# Side-chain preferences of a minibinder for prefoldin subunit beta

The target is prefoldin subunit beta from Archaeoglobi: MGELPPQVQNLVAQLQQLQQQLQAVITQRAQVEALLRDTEQALEELQKVDDETPVYKAVGNILVKEKKEDVIKELTEKKETYEIRIKTLQRQEEKLRERFAETQQKLQNLLSPQAG

The starting design is a minibinder of 93 residues: MRRLRVEVRKEDDEEPLVAEVEEPALEDAVYRLVVRLLKPDEFPALRIRVREVDEDGEEKELFEKLIVVEGGDPEEIARKIGELVLEALREAQ

Structure prediction before any mutation:
């Protein structure tokens, strides 16, 4: 409330909230993109070894010897999942950017000085 | 004592992390390289190569391992990989 009109205070609060939401979505998308990149890199490395080369999966303190083809199948499924999640997060990001730009314009119109 | 060169990398076009150690220190060297390379929430494929280095500096490949990281604490993963590499060294003799 204070010295600013309520409508201005409301828009400032909305911008802050939208900025926080946008940052969270950008961070989530970057995390999933990193997982996708790791998955693609692993698939590339697997293509370079022959079918008889032992491959290990590491989960914490557990190493499991696996067949190359089984690991490729699992990673291909993960890749498809990550690609879908990235598309979903991209749509969320686009919507938040539009709302941010609209709210920012409203605030700018209320604060614009009288043009001479 | 046998001198060993260990390389750990994520990708072919990336510079590997390298250590040259005497045989008794191999497991710890592998652990340290993997901990330096692997970050939390990264699930890369790791390629580990171990070579023997003679007095002239000539290198002979002993073995290579490909490890796909799927989760867990990097320190726990690095310790287990160190154990794997030590076992592989014993089998290569």
């Amino acid at each position: 409330m204070g010295e600013l009109p309520p409508q201005v205070q409301n828009l400032v609060a909305q911008l802050q909230q939208l900025q926080q939401q946008l940052q969270a979505v950008i961070t989530q998308r970057a995390q999933v993109e990193a997982l996708l990149r790791d998955t693609e890199q692993a698939l590339e490395e697997l293509q370079k070894v022959d079918d008889e080369t032992p491959v290990y999966k590491a989960v914490g303190n557990i190493l499991v010897k696996e067949k190359k083809e089984d690991v490729i199948k699992e990673l291909t499924e993960k890749k498809e999942t990550y690609e879908i999640r990235i598309k979903t997060l991209q749509r969320q990001e686009e919507k938040l950017r539009e709302r941010f730009a609209e709210t920012q314009q409203k605030l700018q119109n209320l604060l614009s000085p009288q043009a001479g | 004592m046998r001198r060993l060169r260990v390389e750990v990398r994520k990708e072919d076009d990336e510079e590997p992390l390298v250590a040259e150690v005497e045989e008794p220190a191999l497991e710890d060297a592998v652990y340290r390289l993997v901990v330096r390379l692997l970050k939390p929430d990264e699930f890369p494929a790791l390629r580990i190569r171990v070579r023997e280095v003679d007095e002239d500096g000539e290198e002979k490949e002993l073995f290579e391992k490909l490890i796909v990281v799927e989760g867990g604490d990097p320190e726990e993963i690095a310790r287990k990989i160190g154990e794997l590499v030590l076992e592989a060294l014993r089998e290569a003799q």

The site combines two target strands, running from Val55 to Leu63 through a turn at Gly60 and Asn61, with the neighbouring helices. These helices present nonpolar residues such as Leu35, Ala42, Leu46 and Val71 among polar ones such as Asp38, Gln41, Glu45, Lys48 and Lys78. In the starting design, the binder's fifth strand pairs with the target backbone at Tyr56 and Ala58, its second helix rests against the target strands, and the loop after its first strand faces target Gln41, Glu45 and Lys48.

All structures and binding effects described here are computed, and however plausible, none has been measured. Each variant is made from the running best, initially the starting design, and compared with it; mutations always refer to the binder.

## 1. Lys65Met

Binder Lys65, in the loop just before the fifth strand, only grazes target Tyr56. Replacing it with methionine is predicted to be very helpful, and the variant becomes the running best.

Met65 packs against Tyr56, probably because an uncharged, flexible side chain suits the aromatic ring. Elsewhere, binder Arg9 gains a salt bridge to target Glu45 and binder Glu64 a hydrogen bond to target Thr53, while backbone hydrogen bonds to target Gln41 are lost and binder Glu11 approaches target Asp38.

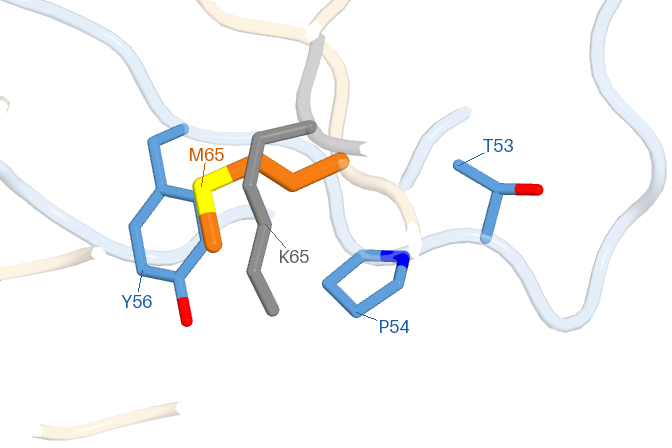
Lys65Met beside target Thr53, Pro54 and Tyr56, with the old side chain in gray, the new one in orange and target residues in blue. Each close-up shows one of several predicted models, with close polar atoms joined by dashes; a bond that most other predictions lack is treated as absent in the text.

## 2. Leu17Asp, Phe43Arg, Val68Pro and Leu84Ala

Binder Leu17, in the second strand, has no stable target contact, while loop residue Phe43 touches target Leu35 and Asp38. Val68 pairs with the backbone of target Tyr56 and Ala58, and Leu84, in the second helix, rests on target Tyr56 and Leu63. With all four replaced, predicted affinity is much lower, and the variant is dropped.

The binder can no longer be placed reliably. Proline lacks the amide hydrogen used in strand pairing, which makes Val68Pro a plausible cause, but its effect cannot be separated from the others.

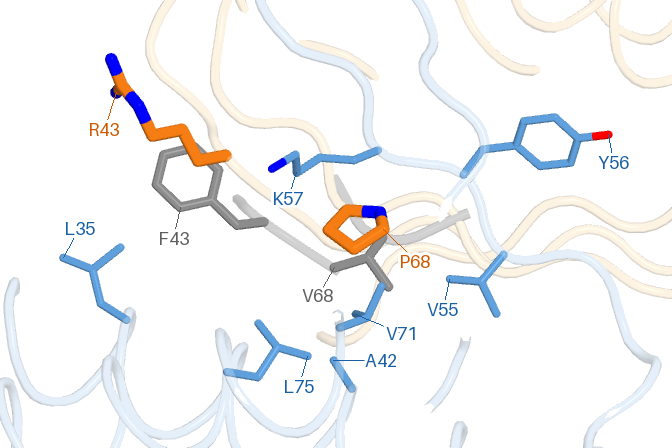
Val68Pro and Phe43Arg, with target residues including Leu35, Ala42, Tyr56 and Val71.

## 3. Asp12Arg

In the loop after the first strand, binder Asp12 makes marginal contact with target Gln41. Reversing its charge is predicted to be harmless, and the running best stands. Arg12 forms a salt bridge with target Glu44, but an ion pair on a loop may barely repay the cost of ordering and desolvating the side chains.

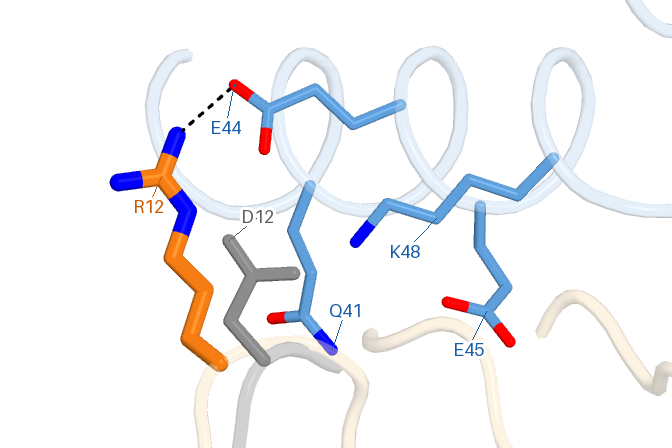
Asp12Arg near target Gln41, Glu44, Glu45 and Lys48.

## 4. Glu64Tyr, Leu66His, Val69Tyr and Glu70Gln

These positions lie in and around the fifth strand. Binder Glu64 hydrogen-bonds to target Thr53, and Leu66 pairs with the target backbone while packing against Glu45, Leu46, Val49 and Val55. Binder Val69 brushes target Ala58, and Glu70 bonds to that residue's backbone and forms a salt bridge with target Lys78. The combination is predicted to be very harmful and is not kept.

No dependable model of the complex emerges. A polar histidine in the largely nonpolar seat of Leu66 could be costly, although any of the mutations may contribute.

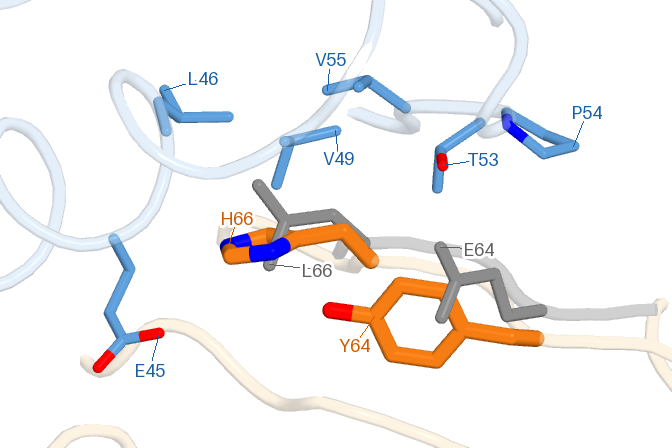
Leu66His and Glu64Tyr, with target Glu45, Leu46, Val49, Thr53, Pro54 and Val55.

## 5. Glu64Asn

Binder Glu64 leans on and hydrogen-bonds to target Thr53, close to the like charge of target Asp50. With asparagine here, predicted affinity is essentially unchanged, so glutamate stays. Asn64 keeps the hydrogen bond but loses both the packing and the charge, effects that may be small or may cancel.

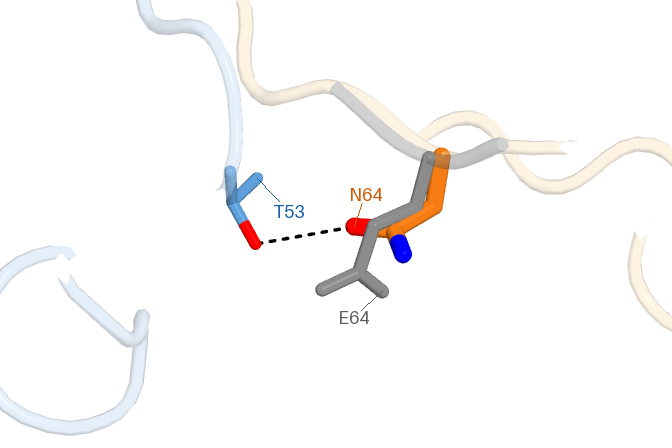
Glu64Asn beside target Thr53.

## 6. Glu83Gln

Glu83 lies in the binder's second helix and makes no lasting contact with the target. Its conversion to the amide is predicted to be harmless and is not carried forward. Gln83 is equally uninvolved. The salt bridge between binder Arg9 and target Glu45 disappears, suggesting that this pair contributes little.

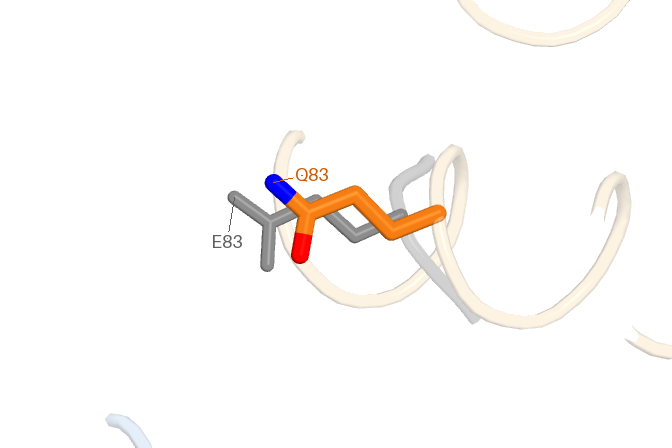
Glu83Gln, with no target residue near enough to be drawn.

## 7. Glu64Asp

This mutation shortens binder Glu64, the partner of target Thr53, while preserving its charge. Predicted affinity stays about level, leaving the running best in place. Asp64 still hydrogen-bonds to Thr53. Taken with the asparagine variant, this implies that neither length nor charge matters much among these polar side chains.

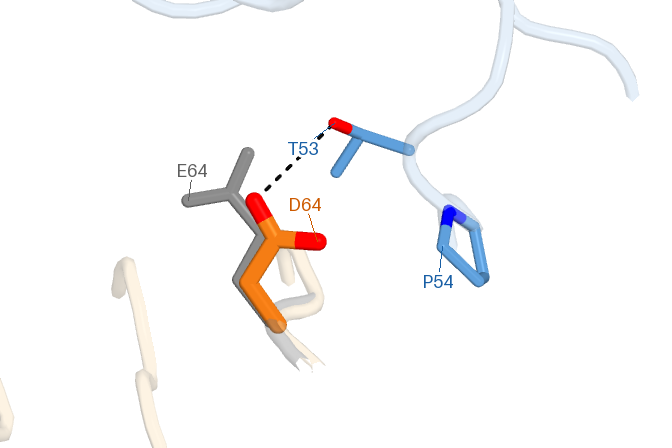
Glu64Asp next to target Thr53 and Pro54.

## 8. Gly71Tyr

Binder Gly71, in the loop after the fifth strand, makes a main-chain hydrogen bond with target Gly60. Introducing tyrosine is predicted to be harmless, and glycine is retained. Tyr71 keeps that bond, adds another to the backbone of target Ala58, and lies against target Val59 and Gly60. There appears to be room for a ring, though the added contacts bring no clear predicted benefit.

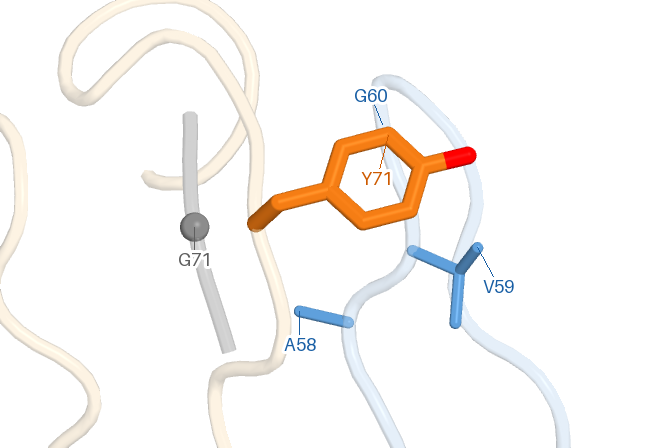
Gly71Tyr alongside target Ala58, Val59 and Gly60.

## 9. Ile67Tyr

Ile67, within the binder's fifth strand, lightly touches target Tyr56, Ala58 and Leu63. Predicted affinity is far lower with tyrosine, and the mutation is discarded.

The variant has no reliable bound arrangement from which to read contacts. A likely explanation is that β-branched isoleucine supports the strand and fits a space too tight for tyrosine. Light contact with the target evidently need not mean that a position is free to change.

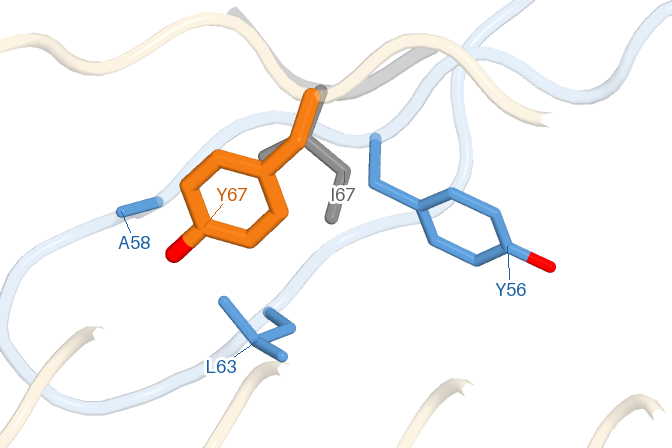
Ile67Tyr with target Tyr56, Ala58 and Leu63.

## 10. Leu84Tyr

From the second helix, binder Leu84 packs against target Tyr56 and Leu63. Tyrosine in its place is predicted to be harmful, so leucine remains.

Tyr84 touches the same residues and adds a hydrogen bond to the Leu63 backbone. However, binder Lys80 and Ile81 lose their packing against Leu63, and binder Glu64 its hydrogen bond to target Thr53. The bulky ring probably shifts the helix, costing more than the new bond and a contact between binder Ile77 and target Gly60 return.

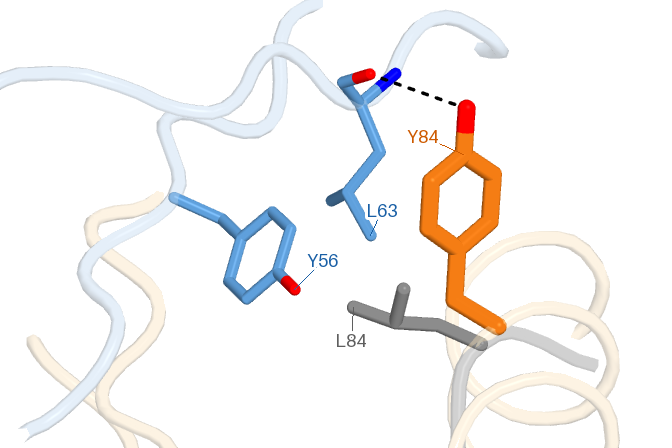
Leu84Tyr against target Tyr56 and Leu63.

## 11. Glu11Ser

Binder loop residue Glu11 rests on target Gln41, with its carboxylate near that of target Asp38. Serine gives higher predicted affinity, and this variant, which also carries Met65, becomes the running best.

Ser11 hydrogen-bonds to target Gln41 and Glu45. The backbone of binder Asp12 now also bonds to Glu45, which loses its salt bridge to binder Arg9, and binder Asp13 pairs with target Lys48. The gain plausibly comes from placing a small, neutral hydroxyl where the acidic helix face had repelled a carboxylate.

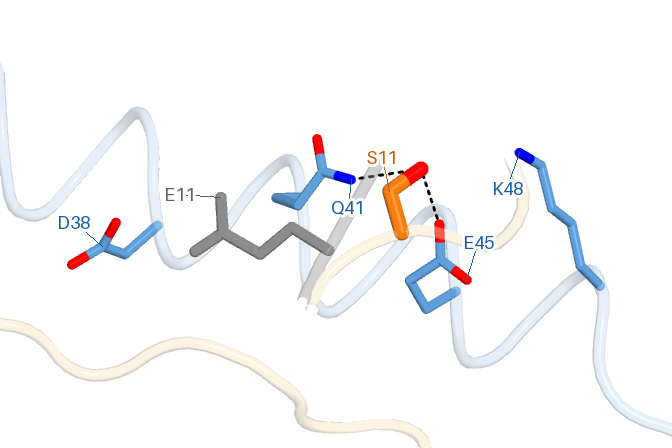
Glu11Ser facing target Asp38, Gln41, Glu45 and Lys48.

## 12. Ser11Leu, Pro44Tyr, Glu70Lys and Leu84Met

Binder Ser11 bonds to target Gln41 and Glu45, and loop residue Pro44 just reaches target Asp38. Binder Glu70 forms salt bridges with target Lys57 and Lys78, while Leu84 covers target Tyr56 and Leu63. Together the mutations are predicted to be strongly harmful, and none is adopted.

The position of the binder becomes uncertain. Lys70 would face positive charges and Leu11 cannot make the serine's hydrogen bonds, but the variant isolates neither explanation.

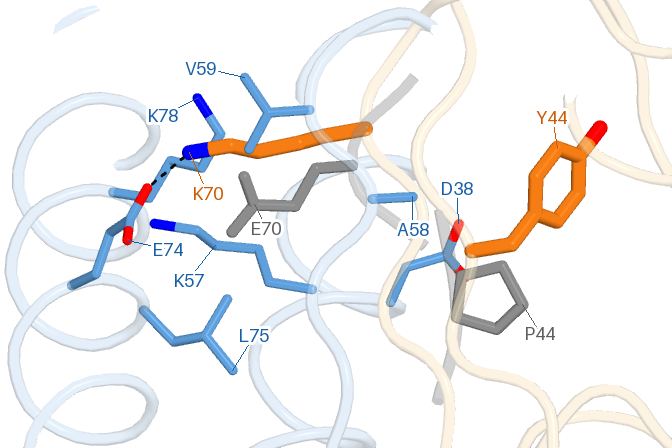
Glu70Lys and Pro44Tyr, with target residues including Asp38, Lys57, Glu74 and Lys78.

## 13. Asp13Leu

Binder loop residue Asp13 forms a salt bridge with target Lys48 but also lies near target Glu44. Leucine leaves predicted affinity much as it was and is not kept. Leu13 makes no persistent contact, and binder Asp12 takes over the bridge to Lys48 as the loop's hydrogen bonds to target Glu45 lapse. The loop seems able to trade one set of polar contacts for another.

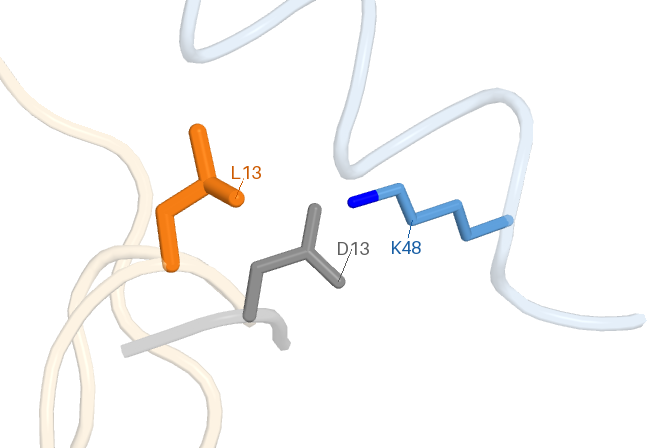
Asp13Leu near target Lys48.

## 14. Asp12Gly, Glu64Ser, Met65Pro and Asp73Ser

All four positions are in binder loops. The Asp12 backbone bonds to target Glu45, Glu64 touches target Thr53, Met65 lies against target Tyr56, and Asp73 has no regular partner on the target. The set is predicted to be helpful and is carried forward as the running best.

Pro65 preserves the packing against Tyr56, Gly12 and Ser64 make only glancing contacts, and Ser73 stays uninvolved. Binder Arg9 regains its salt bridge to target Glu45, while Ser11 loses its hydrogen bond there and Asp13 parts from target Glu44 and Lys48. Proline may stiffen the approach to the fifth strand, and removing carboxylates may ease repulsion, but no single mutation can be credited.

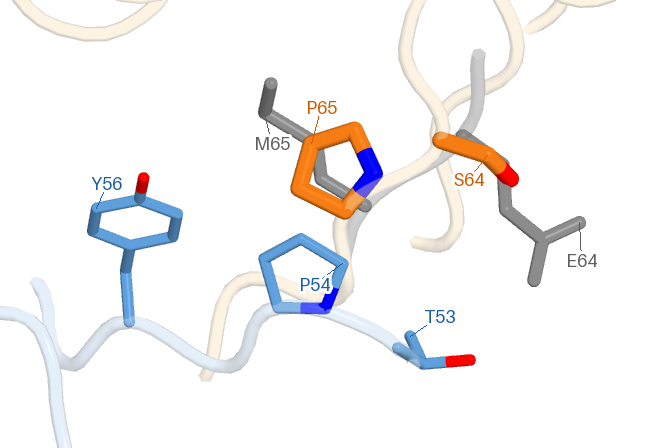
Met65Pro and Glu64Ser beside target Thr53, Pro54 and Tyr56.

## 15. Ala45Val

Ala45, in the binder's third strand, sits against target Ala42 and Glu45. Predicted affinity is lower with valine, and alanine stays. Val45 touches the same residues, while binder Val68 exchanges its contact with target Val71 for one with target Lys57. The extra methyl groups may wedge the binder away from a helix that alanine already fits closely.

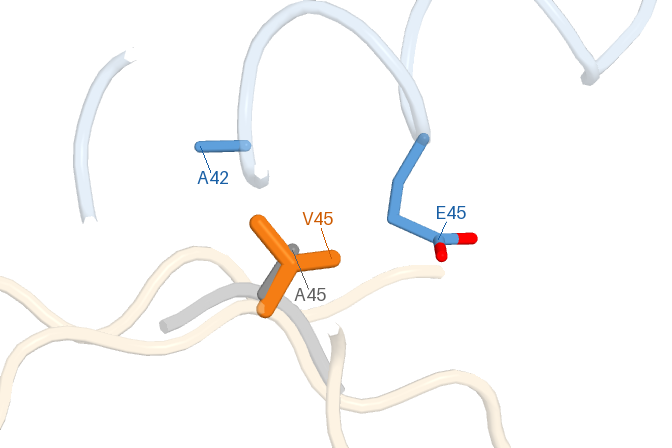
Ala45Val against target Ala42 and Glu45.

## 16. Arg9Asn

From the first strand, binder Arg9 forms a salt bridge with target Glu45 near the positive charge of target Lys48. Asparagine is predicted to be harmless, though it does not displace the running best. Asn9 makes no stable target contact, so the lost attraction and the relieved repulsion may roughly balance.

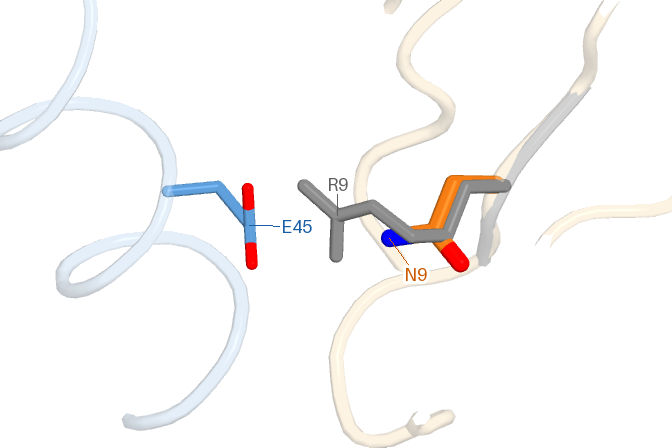
Arg9Asn with target Glu45.

## 17. Val68Ile

Binder Val68 pairs with the backbone of target Tyr56 and Ala58, and its side chain meets target Val71. Isoleucine makes little difference to predicted affinity, and valine is retained. Ile68 preserves the pairing and packs instead against target Leu46 and Lys57, suggesting that either β-branched residue can serve in this strand.

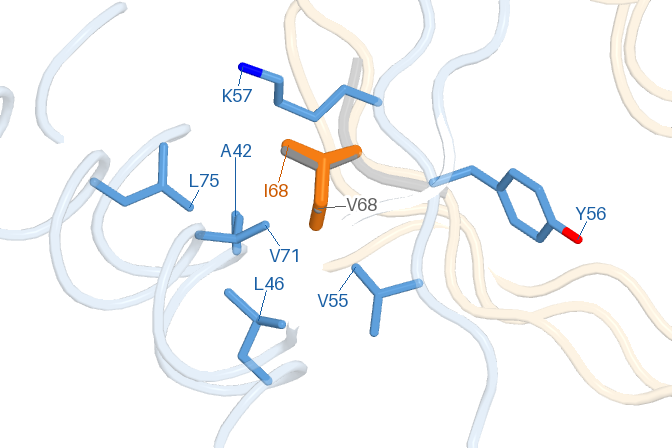
Val68Ile among target residues including Leu46, Tyr56, Lys57 and Val71.

## 18. Leu84Lys

This mutation places a charge where binder Leu84 meets target Tyr56 and Leu63. It is predicted to be harmless, and the running best is unchanged. Lys84 packs against both residues, presumably using its methylene chain while the amine reaches solvent. Set beside the tyrosine variant, this suggests that fit matters more here than strict hydrophobicity.

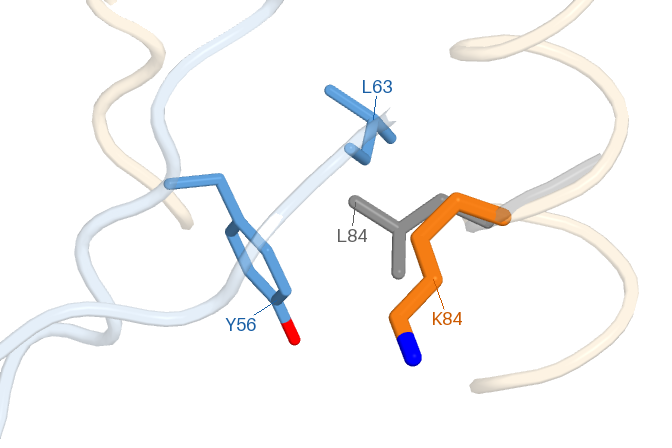
Leu84Lys against target Tyr56 and Leu63.

## The final design and what the target favours

The best design overall is variant 14, with much higher predicted affinity than the starting design. It differs from the start by Glu11Ser, Asp12Gly, Glu64Ser, Lys65Pro and Asp73Ser, and its interface is modelled with confidence.

Its sequence is: MRRLRVEVRKSGDEEPLVAEVEEPALEDAVYRLVVRLLKPDEFPALRIRVREVDEDGEEKELFSPLIVVEGGSPEEIARKIGELVLEALREAQ

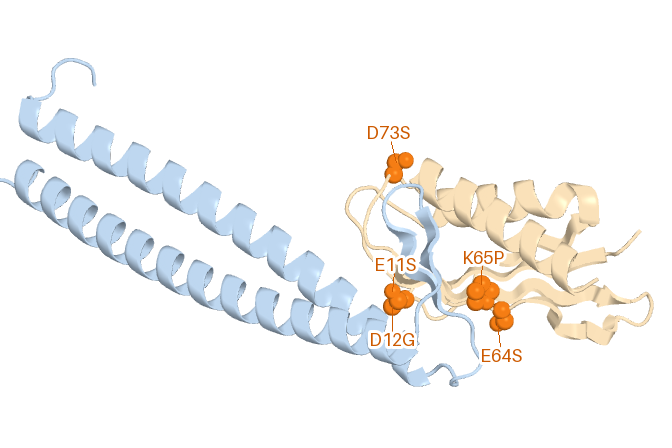
The final complex, with the target in pale blue, the binder in pale orange and side chains that differ from the start as orange spheres.

The predictions favour a binder that extends the target's sheet, with binder Leu66, Val68, Glu70 and Gly71 bonding to the target backbone between Pro54 and Gly60. The better designs keep aliphatic side chains along this strand: leucine at 66, isoleucine at 67, and valine or isoleucine at 68. They also keep binder Glu70 near target Lys57 and Lys78, and binder Phe43 on target Leu35, although positions 43, 66 and 70 are never varied alone.

Around the strand, the predictions favour a nonpolar residue at binder position 65, methionine or, in the final combination, proline, against target Tyr56. Binder Lys80, Ile81 and a leucine or lysine at 84 cover target Leu63. Facing the target's acidic helix, small residues are preferred, with alanine at 45 and a neutral serine at 11.

The substitutions to avoid, on these predictions, are tyrosine at 67 or 84, added bulk at 45, and combinations that disturb the paired strand or its charge partners. Single changes at binder positions 9, 12, 13, 64, 71 and 83 have little predicted effect, so close fit around the strand appears to matter more than additional peripheral salt bridges.